Scientist: The target is a bacterial acyl-CoA-binding protein, ACBP: MVTDQEFQQAVSQSQQLSKRPSNEELLKLYALYKQATEGDVKGERPGGFDFKAMAKYGAWEEQKGKSAEQAKQEYVALVSGLQQRLG

The starting design is a nanobody: QVQLVESGGGLVQPGGSLRLSCAASGFIDRINAVGWYRQAPGKQRELVARFTSGRGITYADSVKGRFTISGDNAKNTVYLQMNSLKPEDTAVYYCNALARGSARSRRYYNYWGQGTQVTVSS

Co-folded model of the target and the binder:
């Protein structure tokens, strides 16, 4: 299990990477952060073809059912891997 | 029930540009993925560009950097901007949507437009 401090440190570190993560990796960070801090996906599914909104909602929706603890663990692990690869 | 109507095809010289449009109607709230495929004579239909909810955009290697998929929420329309066209881009281009059959269904169905011809020739 990760502590709240480890989670918050990972959040700060994700914003300080030397190179930009892929769009897919950024969506995963967003989704895990939302699951960890706000729980299961909320709000109406975006209509039309607003690709940015659809991608964010869909990514968060994929995390549905994950506990805050599991989402934090996965977030920290993802950031750790990104730091090793992207600096 | 999703209906897709393509437009914007035509004849263009190598190096030229076209923009394809795909207007969607029906239960578009159920769409999980939308994109463009193409089929040249005697070849299998192949992915060109696709947006997938929760994933983002994927391009075929042969079009990356030249083609751009985009959406217009207000018009329920997906576009394919095609630049630096080459003769090998000649094909019928199809709009495709992957959507759930009903709000409660876990089964996904492919919906296709009728296609629009793109011909790149001197």
């Amino acid at each position: 299990m990760v502590t709240d401090q480890e989670f918050q440190q990972a959040v700060s570190q994700s914003q300080q990477l030397s190179k930009r993560p892929s769009n897919e990796e950024l969506l995963k960070l967003y989704a895990l952060y939302k699951q960890a801090t706000e729980g299961d996906v909320k709000g109406e599914r975006p209509g039309g073809f607003d690709f940015k909104a659809m991608a964010k909602y869909g990514a968060w929706e994929e995390q549905k059912g994950k506990s805050a603890e599991q989402a934090k663990q996965e977030y920290v692990a993802l950031v750790s891997g990104l730091q090793q690869r992207l600096g | 029930q999703v209906q897709l109507v393509e437009s914007g095809g035509g004849l263009v010289q190598p190096g030229g540009s076209l923009r394809l449009s795909c207007a969607a109607s029906g239960f578009i709230d159920r769409i999980n993925a939308v994109g463009w495929y193409r089929q040249a004579p005697g070849k299998q239909r192949e992915l060109v560009a696709r947006f997938t909810s929760g994933r983002g955009i994927t391009y075929a290697d042969s079009v990356k950097g030249r083609f751009t998929i985009s959406g217009d929420n207000a018009k329920n329309t997906v576009y394919l901007q095609m630049n630096s066209l080459k003769p090998e881009d000649t094909a019928v281009y199809y709009c495709n949507a992957l959507a759930r059959g009903s709000a409660r269904s876990r089964r996904y169905y492919n919906y296709w437009g009728q296609g629009t011809q793109v011909t790149v020739s001197s």

Numbering each chain sequentially, how does it sit?

Colleague: Target F49, in a loop, lies against binder A24, I31, V34 and V78, and binder N73 hydrogen-bonds to target G48's backbone. On the neighbouring helix, target F51 meets binder V34, F51 and I69. In CDR2, binder S53 hydrogen-bonds to target M54's backbone, and binder R55 forms a salt bridge with target E62. All structures and outcomes here come from a prediction model, not an assay.

Scientist: Each trial alters the parent, the best design so far. Is D29N/F51N predicted to improve or worsen binding?

Colleague: Improve it, so this becomes the parent. In CDR2, binder F51 lay against target F51, M54 and A55; the smaller asparagine keeps only F51. In CDR1, position 29 loses a faint touch with target R45. Binder R30 now meets R45 despite their like charges, and binder I31 reaches target G48, while binder V34 leaves target F49. Neither swap can be credited alone.

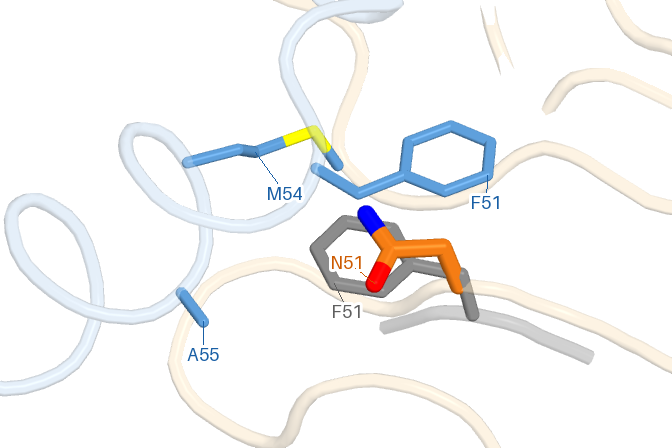
Binder F51N with target F51, M54 and A55, showing the old side chain in gray, the new in orange and target residues in blue. Throughout, dashed lines are the polar contacts of just the one model drawn; the description keeps to bonds found in a majority of the models.

Scientist: Is S53A expected to increase affinity?

Colleague: No, a large decrease is expected. In this parent, binder S53 only grazes target M54 and G58, yet with alanine the model cannot place the binder reliably. Those light contacts don't explain such a loss.

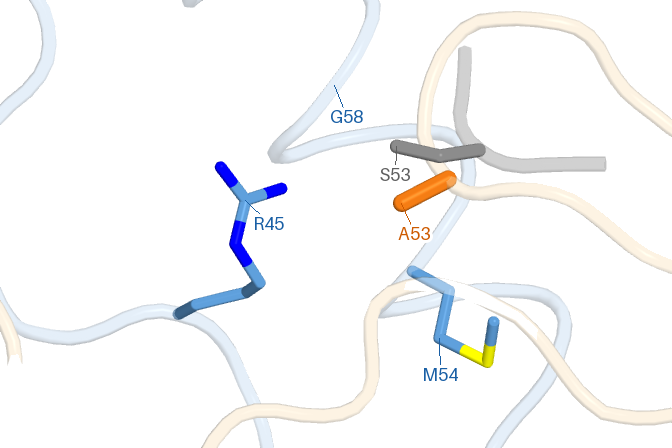
Binder S53A with target R45, M54 and G58.

Scientist: Does V34W/G56V improve predicted affinity?

Colleague: No, it drops sharply, leaving no dependable pose. Binder V34 in CDR1 rested against target F51, and binder G56 in CDR2 skimmed target A55. Both swaps add bulk, so either may crowd the helix.

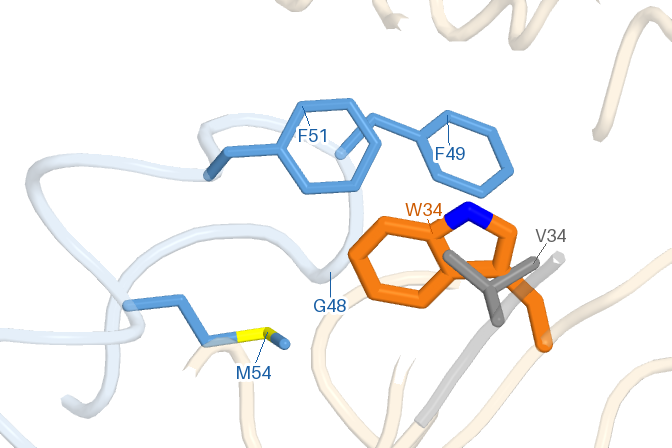
Binder V34W with target G48, F49, F51 and M54.

Scientist: Would you label R30N/G54S beneficial, detrimental or neutral?

Colleague: Strongly detrimental in the prediction, with the placement uncertain. Binder R30 lay against target R45, and binder G54 in CDR2 made a backbone-to-backbone hydrogen bond with target M54. Removing a like charge sounds helpful, but any benefit is hidden in this pair.

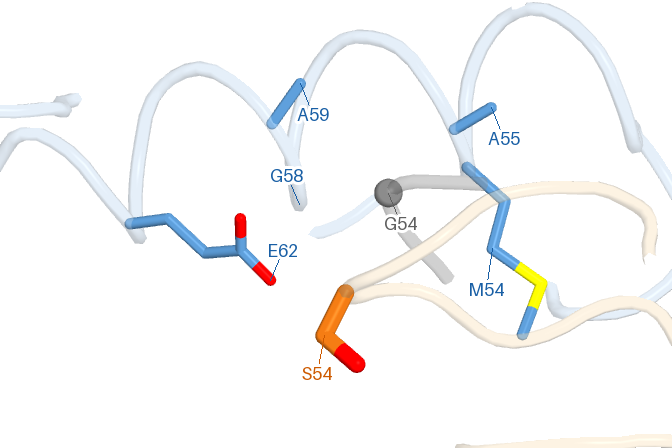
Binder G54S with target M54, A55, G58, A59 and E62.

Scientist: What is the expected outcome of A33W?

Colleague: Probably much weaker binding. Binder A33 in CDR1 has no lasting target contact, and tryptophan leaves the complex unsettled. Its large ring might disturb the neighbouring loops.

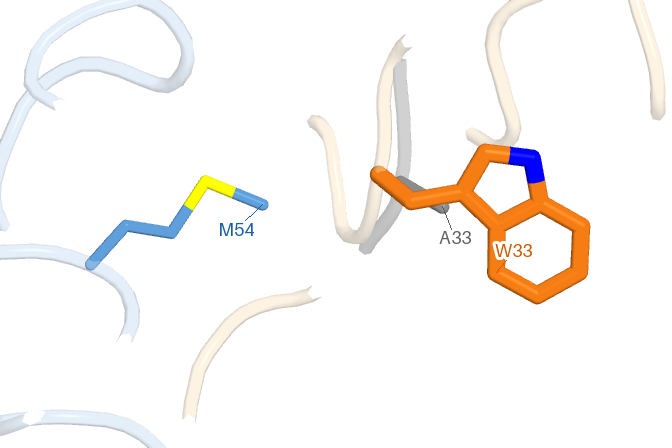
Binder A33W, laid onto the parent's pose, with target M54.

Scientist: If N51Y were built, would it beat the parent?

Colleague: Probably not; it is predicted to fall far short. Binder N51 sits against target F51, and tyrosine yields no trustworthy arrangement. A second ring might seem a natural partner, but there may be too little room.

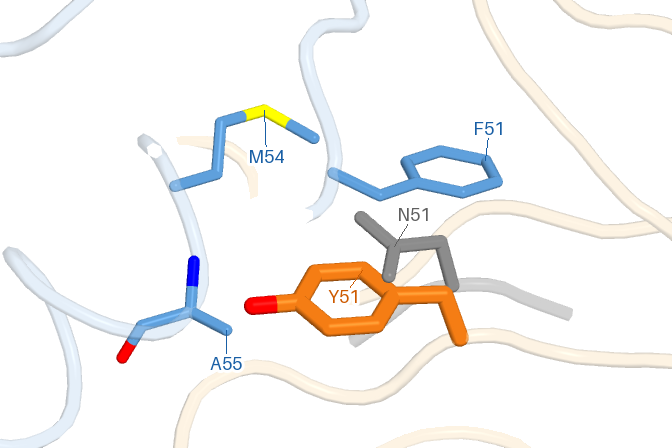
Binder N51Y with target F51, M54 and A55.

Scientist: Does N51S improve or worsen modelled binding?

Colleague: It improves it greatly and becomes the parent. Serine keeps the contact with target F51, and binder V78 in the framework now reaches that ring too. I infer that a smaller side chain lets the target's phenylalanine settle deeper among the binder's hydrophobic residues.

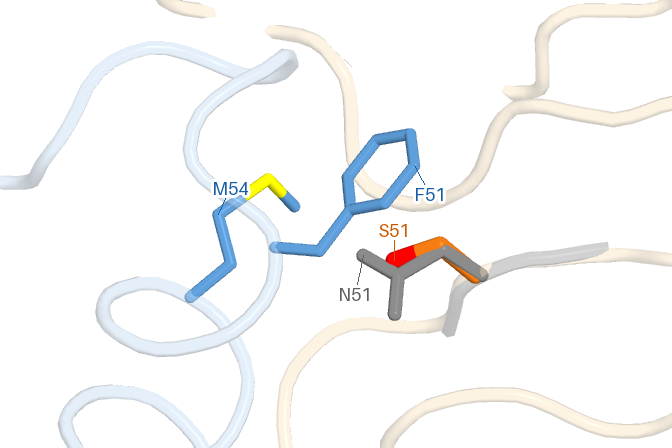
Binder N51S with target F51 and M54.

Scientist: Should we expect higher affinity from G54F?

Colleague: No, much lower. Binder G54 bonds to target M54 through the backbone, and phenylalanine leaves the pose in doubt. Such a close approach to the helix may leave no space for a ring.

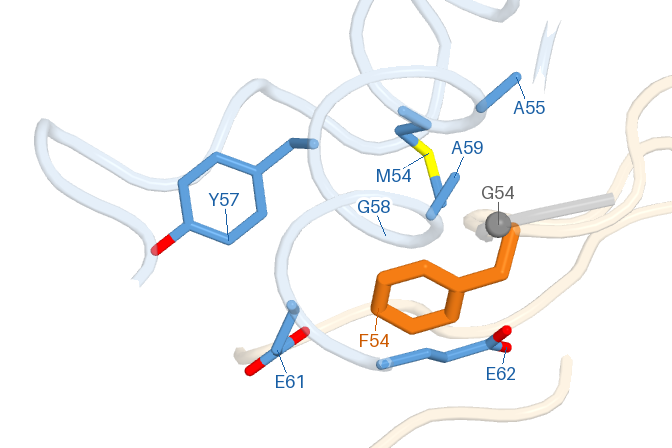
Binder G54F, laid onto the parent's pose, with target residues including M54, G58 and E62.

Scientist: Does computed affinity improve with R55N?

Colleague: No, it falls steeply, and no convincing complex emerges. Binder R55 paired with target E62. Asparagine is shorter and uncharged, so losing that salt bridge is the likely cause.

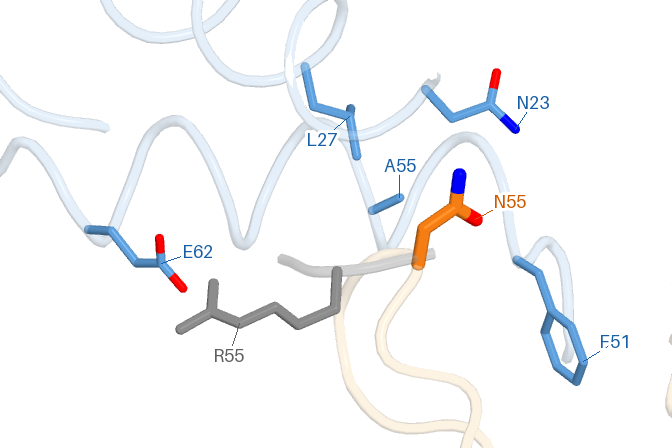
Binder R55N with target L27, A55 and E62 among its neighbours.

Scientist: Which label fits G56D?

Colleague: Detrimental, by a wide predicted margin. Binder G56 brushes target L27 and A55; with aspartate, the binder finds no reliable position. A charge may suit those nonpolar neighbours poorly, or the loop may need glycine's flexibility.

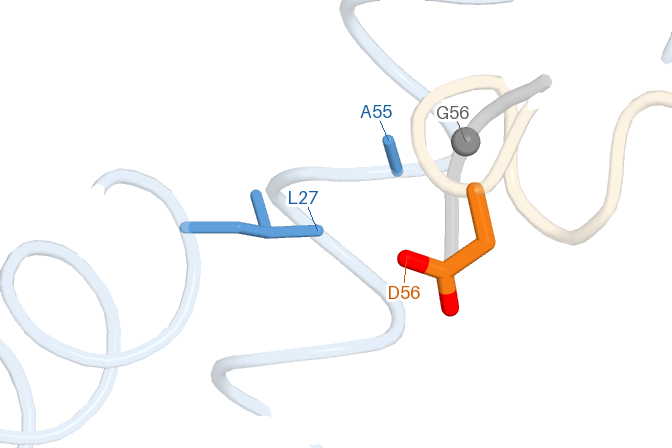
Binder G56D, laid onto the parent's pose, with target L27 and A55.

Scientist: What outcome is expected for N29L/G54N?

Colleague: Probably greatly diminished binding. Binder position 29 stays clear of the target either way. Binder N54 touches target G58 and E62 and hydrogen-bonds to E62, while binder S53 settles against target M54. But the backbone bond from position 54 to M54 is gone, and may be worth more than these gains.

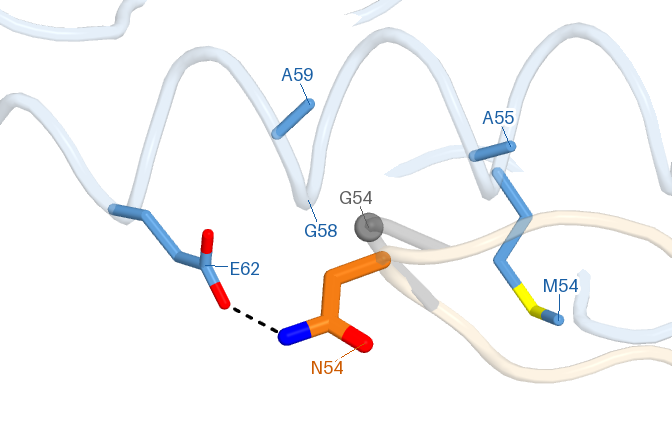
Binder G54N with target M54, A55, G58, A59 and E62.

Scientist: Would N29M/S53R outdo the parent?

Colleague: Probably not; predicted binding is far poorer, with no credible pose. Binder N29 had no regular contact, and binder S53 lightly met target M54, G58 and E62. Arginine might fit badly there, though the methionine's effect can't be separated.

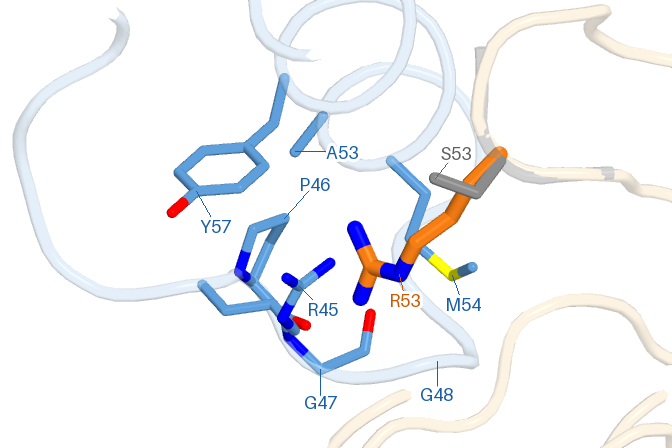
Binder S53R, laid onto the parent's pose, with target residues including R45, M54 and Y57.

Scientist: Is S51Y/G56S predicted to help or hurt binding?

Colleague: To hurt it badly, and the pose becomes uncertain. Binder S51 touched target F51, and binder G56 skimmed target L27 and A55. The result fits tyrosine's earlier showing at 51, but both swaps could contribute.

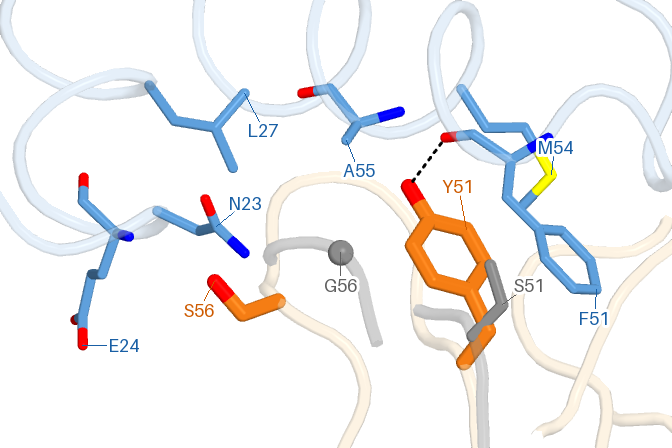
Binder S51Y/G56S with target residues including L27, F51, M54 and A55.

Scientist: Is an affinity gain expected from S51R/I57Y?

Colleague: No, a large loss, without a dependable placement. Binder S51 and I57, both in CDR2, flank target F51. Enlarging both plausibly crowds the space that ring occupies.

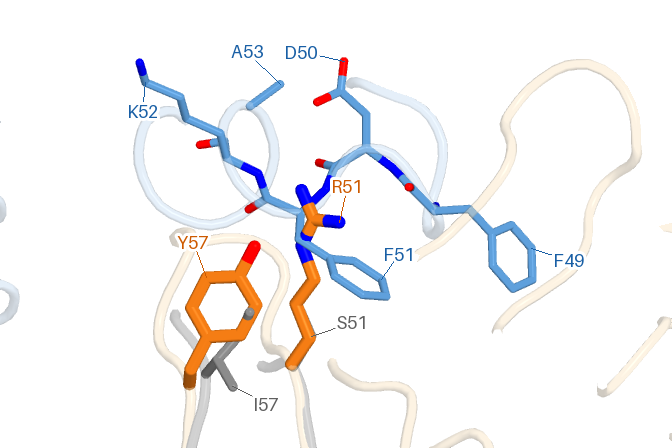
Binder S51R/I57Y, laid onto the parent's pose, with target F49 through A53.

Scientist: Does N32D/R55G raise predicted affinity?

Colleague: No, it drops a long way, and the model is unsure where the binder sits. Binder N32 in CDR1 only brushed target M54. Glycine at 55 gives up the salt bridge to target E62, which may be explanation enough.

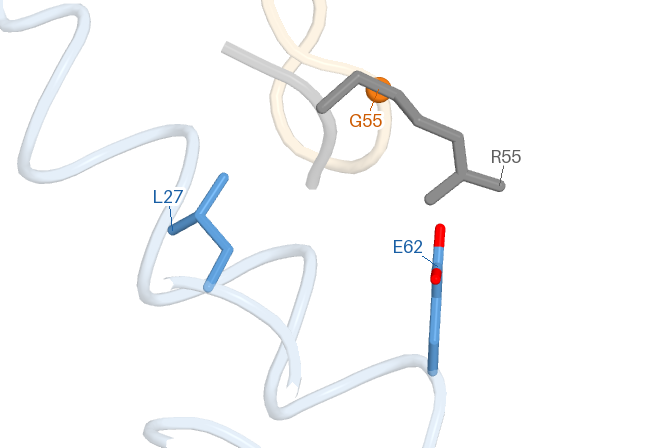
Binder R55G with target L27 and E62.

Scientist: Is G54L beneficial, detrimental or neutral?

Colleague: Predicted to be very detrimental, with no settled complex. Like phenylalanine, leucine puts a side chain where the binder's backbone bonds to target M54, and may push the two apart.

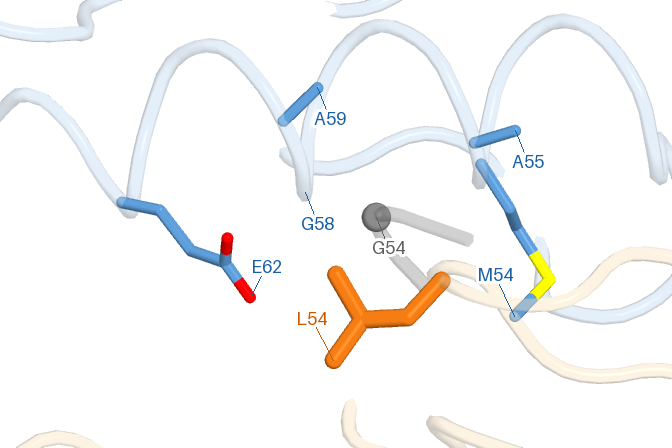
Binder G54L with target M54, A55, G58, A59 and E62.

Scientist: What is expected of G56S alone?

Colleague: Probably far weaker binding. Even serine, beside target L27 and A55, leaves the placement unreliable. So aspartate's charge need not be the explanation; tight space or a backbone shape favoring glycine would fit every swap tried at binder position 56.

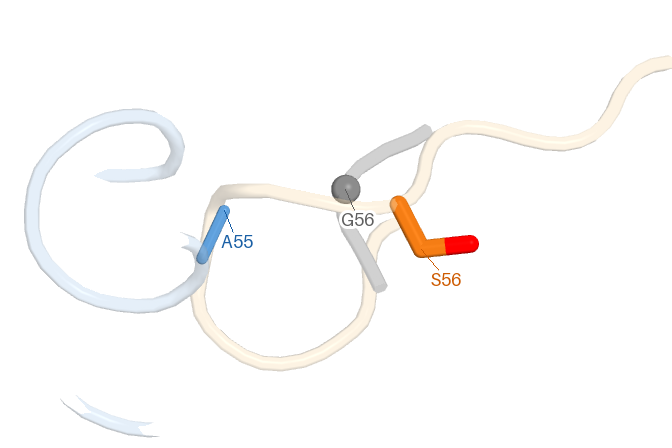
Binder G56S, laid onto the parent's pose, with target A55.

Scientist: If built, would S53I/R104G beat the parent?

Colleague: Most likely, yes; predicted binding improves, making it the parent. Binder I53 nestles against target M54 and G58, which serine only grazed. Binder N32 and the backbone of I31 also gain hydrogen bonds to target R45. Position 104 in CDR3 makes no consistent contact before or after. Isoleucine's hydrophobic fit is a plausible cause, but it isn't isolated.

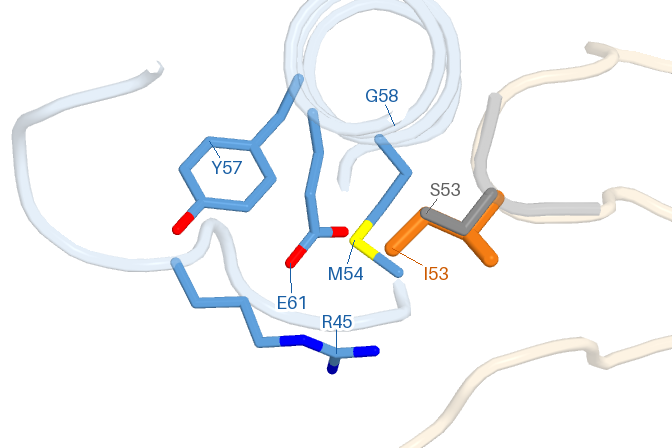
Binder S53I with target R45, M54, Y57, G58 and E61.

Scientist: Does R30L/I53V improve or worsen predicted binding?

Colleague: It worsens it greatly. Binder L30 loses arginine's contact with target R45, and the shorter binder V53 keeps target M54 but not G58. Binder I31, N32 and N73 also lose contacts with target G48, R45 and D50, respectively. The hold on the target's loop seems to loosen, and either swap could be responsible.

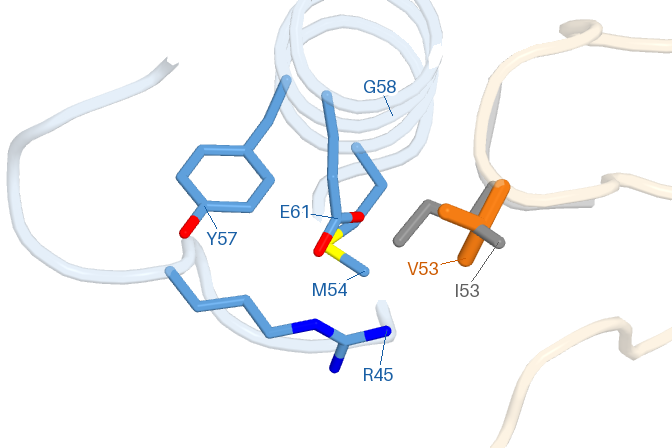
Binder I53V with target R45, M54, Y57, G58 and E61.

Scientist: Which design is best overall?

Colleague: The one carrying D29N/F51S/S53I/R104G, predicted to bind far better than the start, with a confidently modelled interface: QVQLVESGGGLVQPGGSLRLSCAASGFINRINAVGWYRQAPGKQRELVARSTIGRGITYADSVKGRFTISGDNAKNTVYLQMNSLKPEDTAVYYCNALARGSAGSRRYYNYWGQGTQVTVSS

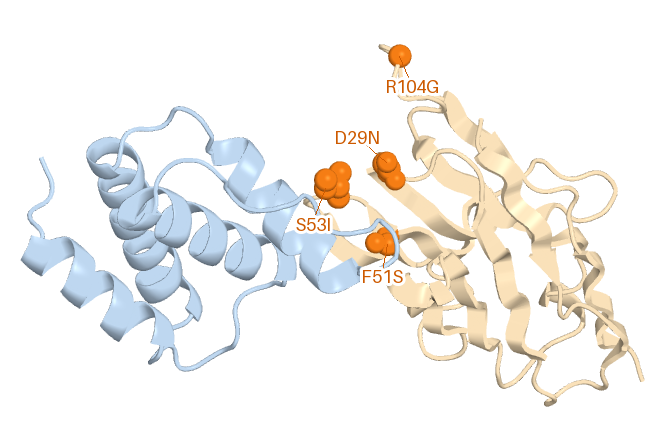
The final complex, with the target pale blue, the binder pale orange and side chains that differ from the start as orange spheres.

Scientist: What does this target want from a binder?

Colleague: The predictions favor a largely hydrophobic cradle for its two phenylalanines. Binder A24, I31, V34, N73, N76 and V78 surround target F49, while binder V34, S51, I57, I69 and V78 enclose target F51. Position 51 does best small, with serine beating asparagine.

Along the helix, they favor glycine at binder 54 for the backbone bond to target M54, glycine at 56, and arginine at 55 for target E62. Isoleucine at 53 fits against target M54 and G58, and binder I31 and N32 hydrogen-bond to target R45, though these features arrived with a paired swap.

Avoid bulk at binder 33 and 51, alanine at 53, replacing either glycine, and losing the salt bridge. Be wary of removing binder R30 just because it faces a like charge: both variants without it fared far worse in prediction, although each carried another swap.